Interviewer: The target is a bacterial DUF1844 domain-containing protein, with this sequence: MDSEFFALVLMFQQSAMLHLGKMSNPSTGKTERNLVQAKMSVDILEMLSKKTKGNLDKDEEKFLANVLADAQLNYASEALKPGDPPESKKAPDVKSEAEEDGKAPAEDTGGDAPGQK

The starting nanobody, numbered sequentially along the chain, is: QVQLQESGGGLVQAGGSLRLSCAASGSISSLRYDTWYRQAPGKQREWVATMLPTGITQYASSVEGRFTLSRDNAKNTVYLQMNSLKPEDTAVYYCNLFANFSFYWGQGTQVTVSS

Structure prediction before any mutation:
């Protein structure tokens, strides 16, 4: 049993909670919401669960599963709230990554990065 | 700087109880995770219990039902109530605080359970 494993799991849970606006950022004193970053932290916990399967003792496995479930629940709850603001600073120069659906036949972007519009 | 001070260890007979305390000094964010680890002679350090910022607690299977983790935020102190102690619980117990992306460790307190 490695104490570093438990510490690692808590680091990503803390990151998720911070980015969900559940806690104040201790450096700024402000709550901030960034659902993209929160999702990344939850996804890392899920990846750890998958990659470590068969390699954890029972307490490690339970701990990770419970922390992941808690993070997933909190993420889902926040994602359902009305009026979620955009959490990335997709500045006006963003060629909309979602516009990679440029299946519109006449969309001539001229860009080097297909679908960045 | 955050500092942790454990207390409450000692010698106790099997079946007895002890209450460990971990008093924190310094300014600590409410986004905090409080953990107890223990290390028996010649063994690896093992996880005992963790409290999430929301107060949700989790326990190692070896202590579940016998140990209770609690926190008094006004006193900035975490407690580990240890009941029905067994000789296998003999170890140095360390409190650990994770807050502000930093880990803080106590110096440890000895718990000895005689059979």
């Amino acid at each position: 049993m490695d104490s570093e494993f438990f510490a690692l799991v808590l680091m990503f849970q803390q990151s998720a909670m911070l980015h969900l606006g559940k806690m104040s950022n201790p450096s700024t004193g402000k709550t901030e919401r960034n659902l993209v970053q929160a999702k990344m932290s939850v996804d890392i916990l899920e990846m750890l669960s998958k990659k470590t399967k068969g390699n954890l003792d029972k307490d490690e496995e339970k701990f990770l599963a419970n922390v992941l479930a808690d993070a997933q629940l909190n993420y889902a709850s926040e994602a359902l709230k009305p009026g979620d603001p955009p959490e990335s600073k997709k500045a006006p120069d963003v060629k909309s990554e979602a516009e990679e659906d440029g299946k519109a036949p006449a969309e001539d972007t001229g860009g080097d990065a297909p679908g960045q519009k | 700087q955050v500092q942790l001070q454990e207390s409450g260890g000692g010698l106790v007979q099997a079946g007895g109880s002890l209450r460990l305390s971990c008093a924190a000094s310094g300014s600590i964010s409410s986004l905090r995770y409080d953990t107890w680890y223990r290390q028996a002679p010649g063994k690896q350090r093992e996880w005992v219990a963790t409290m999430l910022p929301t107060g949700i607690t989790q326990y190692a299977s070896s202590v579940e039902g016998r140990f209770t983790l609690s926190r008094d935020n006004a006193k900035n102190t975490v407690y580990l109530q240890m009941n029905s102690l067994k000789p296998e619980d003999t170890a140095v117990y360390y409190c650990n605080l994770f807050a502000n992306f930093s880990f803080y460790w106590g110096q440890g307190t000895q718990v000895t359970v005689s059979s």

Designer: Every structure and change in binding here is computed rather than measured.

Interviewer: The first candidate is F98T, in the binder's CDR3. Is it predicted to match, exceed or fall short of the starting design, our baseline?

Designer: It falls short. F98 rests against the target's helical residues L10, M11 and Q14, whereas the small threonine only grazes L10 and Q14. The backbone of binder Y59 gains a hydrogen bond to target K62, but that apparently cannot make up for the lost packing.

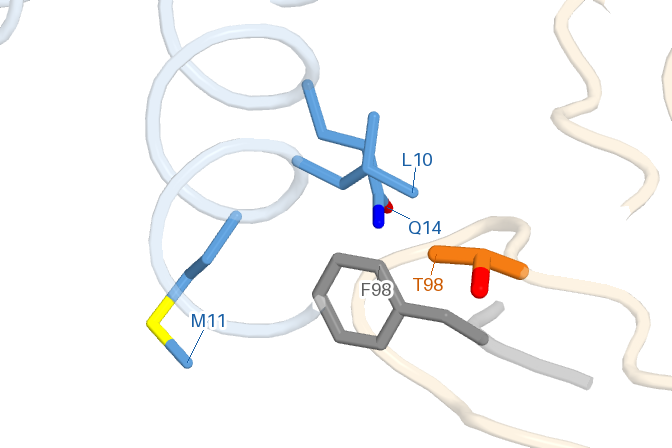
F98T beside target L10, M11 and Q14, with the old side chain gray, the new one orange and target residues blue. Dashes in these pictures mark polar contacts in a single prediction; some don't hold up in repeat predictions, and the text doesn't count them.

Interviewer: Would L52M/Q58D, both in CDR2, be expected to raise or lower binding?

Designer: Lower it, most likely. Position 52 exchanges faint contacts with target L10, Q13 and D70 for faint ones with F63 and V67. Q58 lies against target F63 and N66 and hydrogen-bonds to N66; aspartate gives that up for a salt bridge with K62. Binder T50 gains contact with target F6, but Y33, W47 and F103 all lose interactions. Neither substitution can be blamed alone.

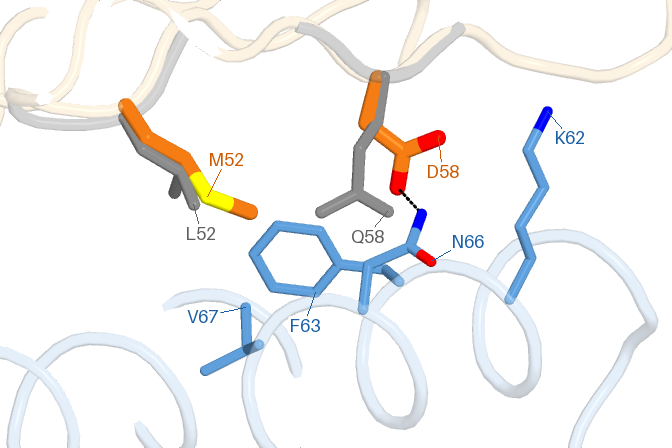
L52M/Q58D near target K62, F63, N66 and V67, with the old binder laid onto the new pose.

Interviewer: Is the binder predicted to be weaker or stronger with Y33L, in CDR1?

Designer: Much weaker. Y33 nestles against target L10, Q13 and Q14, hydrogen-bonding to Q13 and the backbone of Q14. Leucine has neither the broad ring nor the hydroxyl, and the prediction no longer settles on a reliable binding arrangement.

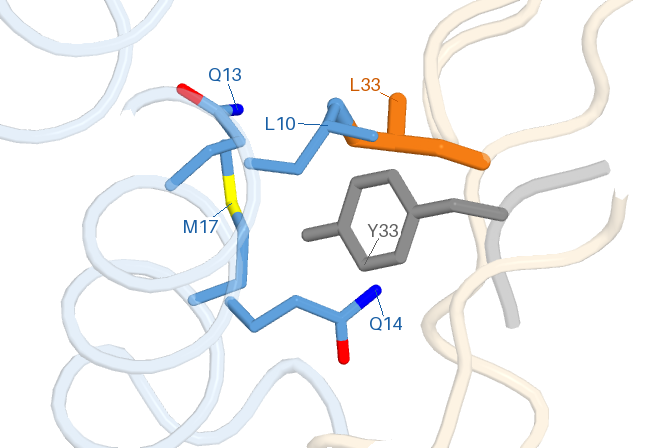
Y33L with target L10, Q13, Q14 and M17.

Interviewer: Would Q58N, in CDR2, leave predicted binding unaffected?

Designer: No, it would rise, and this becomes the baseline. Asparagine keeps glutamine's contacts with target F63 and N66, including the hydrogen bond to N66, so the contacts don't explain the gain. Perhaps the shorter amide does the same job with less flexibility to give up.

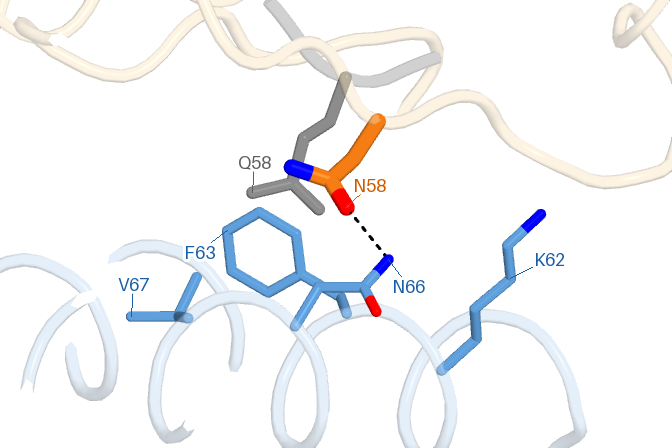
Q58N with target K62, F63, N66 and V67.

Interviewer: Is F103I, in CDR3, modelled as a stronger or weaker binder than this new baseline?

Designer: Weaker. The phenylalanine covers target A7 and M11, while isoleucine makes no lasting contact, and binder T50 also loses its hold on target L10. Being hydrophobic seems insufficient here; the side chain probably needs the ring's reach.

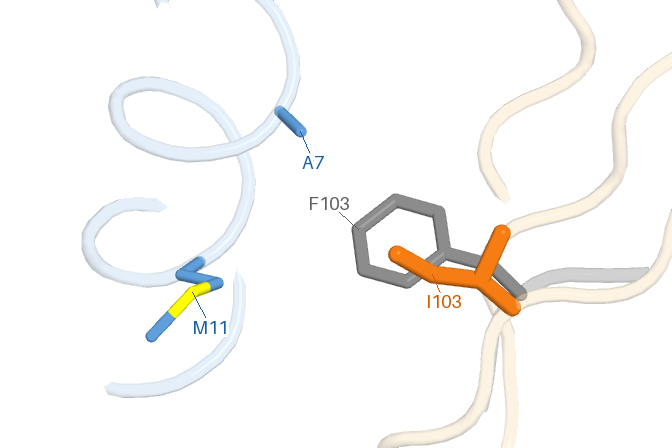
F103I with target A7 and M11.

Interviewer: Does F98W retain, exceed or fall short of the baseline's predicted binding?

Designer: It falls far short. Tryptophan keeps the contacts with target L10, M11 and Q14 and even adds a hydrogen bond to Q14. However, binder T50 parts from target L10, and binder F103 from target M11. The bulkier ring may crowd the site at its neighbors' expense.

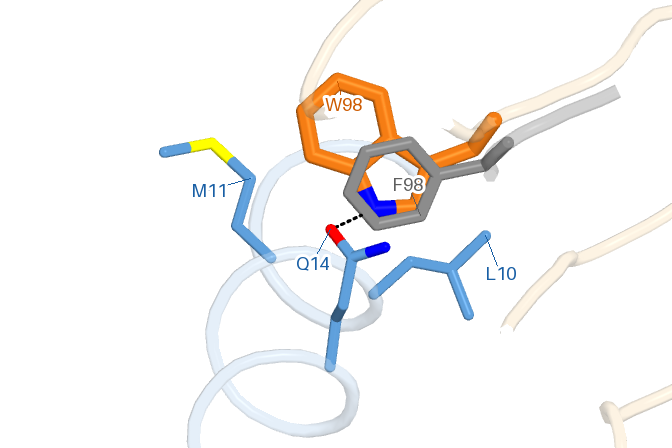
F98W with target L10, M11 and Q14.

Interviewer: Should we expect F98R to raise or lower binding?

Designer: Neither; it likely stays about the same, and we keep F98. Arginine gives up target L10 and M11 but lies along Q14 and hydrogen-bonds to it. One reading is that this long, flexible side chain finds a compensating interaction, where threonine is too short and tryptophan too bulky and rigid.

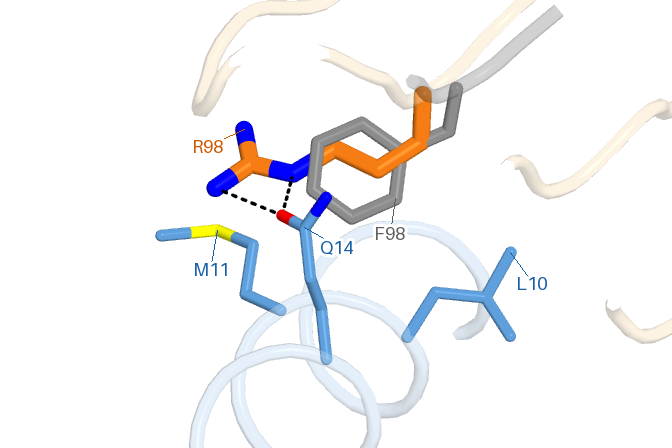
F98R with target L10, M11 and Q14.

Interviewer: Weaker or stronger in the prediction: L52F, in CDR2?

Designer: Far weaker. In this baseline, L52 sits against target V67 and D70, while phenylalanine meets F63 and V67. Binder Y33 loses its hydrogen bond to the backbone of target Q14, and binder T50 loses target L10. The ring may be too large to fit without shifting the surrounding interface.

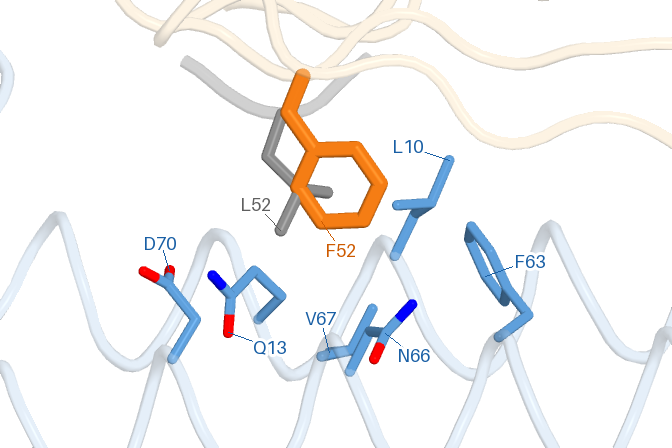
L52F with target L10, Q13, F63, N66, V67 and D70.

Interviewer: Is it true that L31F, in CDR1, would leave computed binding unchanged?

Designer: No, it would rise, so F31 joins N58 in the baseline. Leucine here contacts target M17 and M23. Phenylalanine keeps both and extends to K22, in the same loop as M23, while binder N100 gains contact with target P26. Methionines and the hydrocarbon stem of lysine are good partners for an aromatic face, which may contribute.

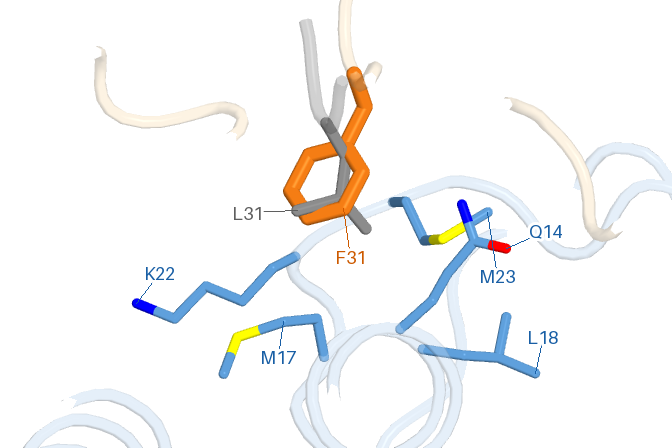
L31F with target Q14, M17, L18, K22 and M23.

Interviewer: Is the Y33I variant predicted to bind more strongly or more weakly than that?

Designer: Much more weakly. As with leucine, no dependable bound structure emerges to replace tyrosine's packing against target L10, Q13 and Q14 and its hydrogen bonds. A branched aliphatic side chain seems a poor fit for this partly polar patch.

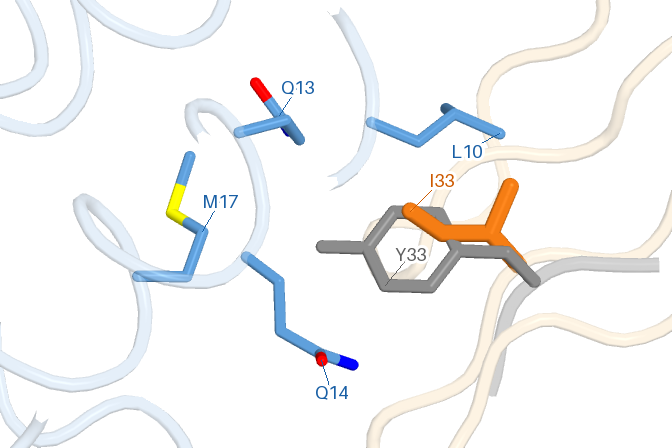
Y33I with target L10, Q13, Q14 and M17.

Interviewer: Does N100D/S102I, both in CDR3, match, exceed or trail the baseline in predicted binding?

Designer: It exceeds it, and both substitutions are carried forward. Position 100 touches target P26 as either asparagine or aspartate, and position 102 has no persistent target contact before or after. The contacts therefore offer no explanation, and we cannot tell which substitution matters.

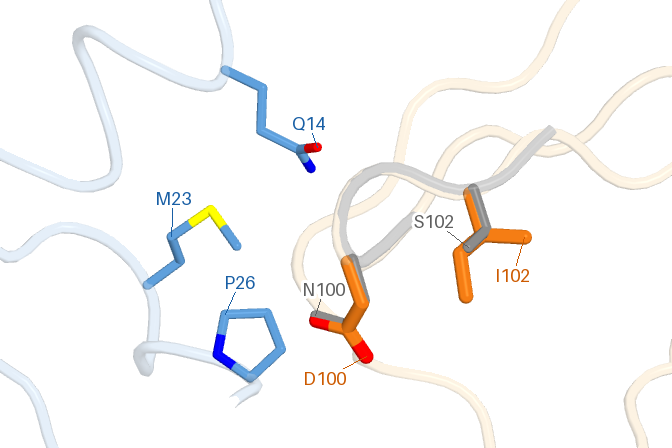
N100D/S102I with target Q14, M23 and P26.

Interviewer: Would A99Q, in the same loop, be expected to raise or lower binding?

Designer: Neither, most likely, so A99 stays. Alanine only brushes target Q14, and glutamine does no more. The added length and amide apparently find nothing useful to engage.

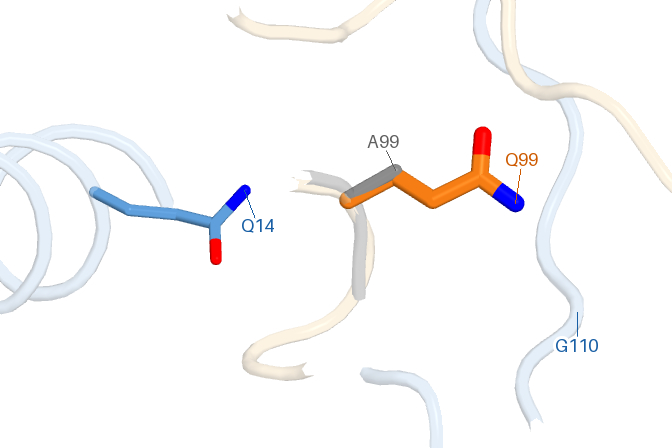
A99Q with target Q14 and G110, with the old binder laid onto the new pose.

Interviewer: On the current baseline, is Y33L predicted to be weaker or stronger?

Designer: Far weaker again. Without tyrosine against target L10, Q13 and Q14, the binder cannot be placed with confidence. The gains made elsewhere do not seem to relieve its dependence on this residue.

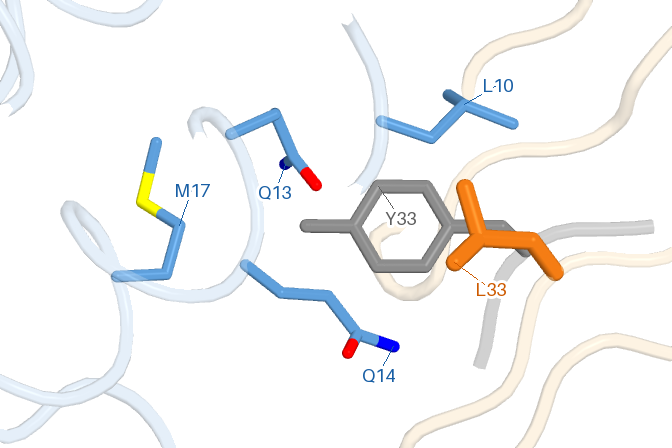
Y33L on the updated baseline, with target L10, Q13, Q14 and M17.

Interviewer: Would the reversion F31L leave predicted binding unaffected?

Designer: No, it would drop, which agrees with the earlier comparison. Yet leucine now touches target M17, K22 and M23, just as phenylalanine does, and Q14 besides. Reaching K22 thus cannot by itself explain phenylalanine's advantage, and the contacts leave the cause open.

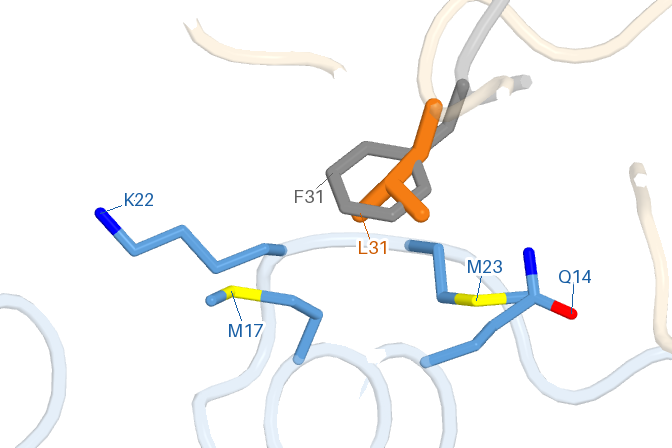
F31L with target Q14, M17, K22 and M23.

Interviewer: Is F101I/F103I, in CDR3, a stronger or weaker binder in the model?

Designer: Much weaker. F101 spreads across target Q14, S15, L18 and P26, whereas isoleucine preserves only the hydrogen bond from its backbone to Q14. At 103, coverage of target A7 and M11 dwindles to a glancing touch on A7. F103I alone was unfavorable on an earlier baseline, so both lost rings may contribute, but the share due to F101I isn't isolated.

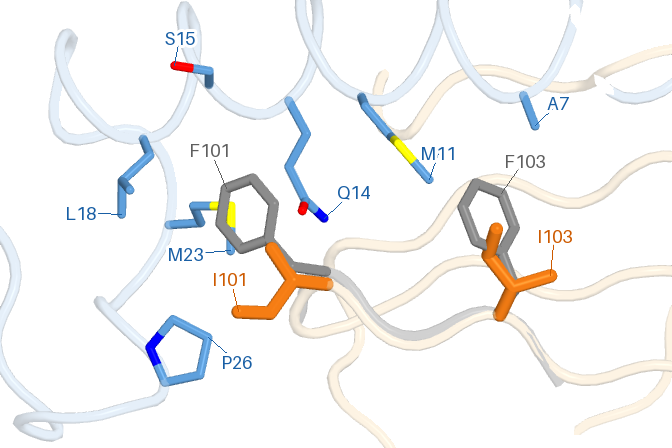
F101I/F103I with target A7, M11, Q14, S15, L18, M23 and P26.

Interviewer: Does F31E retain, exceed or fall short of the baseline's predicted binding?

Designer: It roughly retains it, and F31 stays. Glutamate keeps target M17 and M23, loses K22, and hydrogen-bonds through its backbone to Q14. Binder F101 gains target M23, while binder Y33 loses its hydrogen bonds to target Q13 and Q14. These changes may offset each other. They also suggest that position 31 needn't be aromatic, and that Y33 offers more than hydrogen bonds.

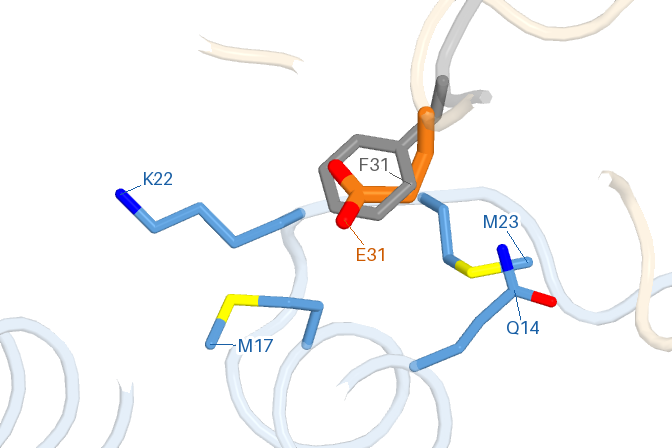
F31E with target Q14, M17, K22 and M23.

Interviewer: Which design comes out best overall?

Designer: The one carrying L31F/Q58N/N100D/S102I. It is predicted to bind far better than the start, with a confidently modelled interface. Its sequence is: QVQLQESGGGLVQAGGSLRLSCAASGSISSFRYDTWYRQAPGKQREWVATMLPTGITNYASSVEGRFTLSRDNAKNTVYLQMNSLKPEDTAVYYCNLFADFIFYWGQGTQVTVSS

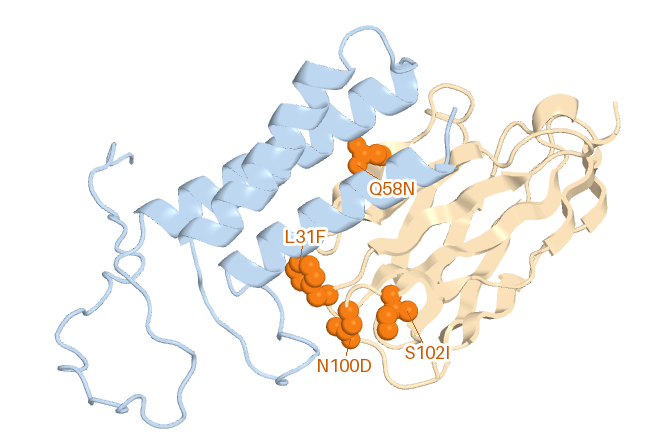
The whole final complex, with the target pale blue, the binder pale orange and the side chains that differ from the start as orange spheres.

Interviewer: What does this target want from a binder?

Designer: The predictions favor aromatic side chains along the target helix running from A7 to L18. That means binder Y33 against L10, Q13 and Q14, F98 against L10, M11 and Q14, F103 over A7 and M11, and probably F101 over Q14, S15 and L18. Near target M17, K22 and M23, phenylalanine at 31 is preferred to leucine, though glutamate does about as well, as does arginine at 98.

At the target's other helical patch, they favor a short amide at binder 58, touching F63 and hydrogen-bonding to N66, and leucine over phenylalanine at 52, beside D70. Binder W47 and T50 also cover target F63, while binder S61 and E64 make polar links to target D59 and K62, though none of these was varied. D100 and I102 are supported only as a pair.

The predictions argue against branched aliphatic replacements for the rings at 33 and 103, against threonine at 98, and against oversized rings at 52 or 98. A new hydrogen bond or salt bridge is no assurance of a gain when the packing around it suffers.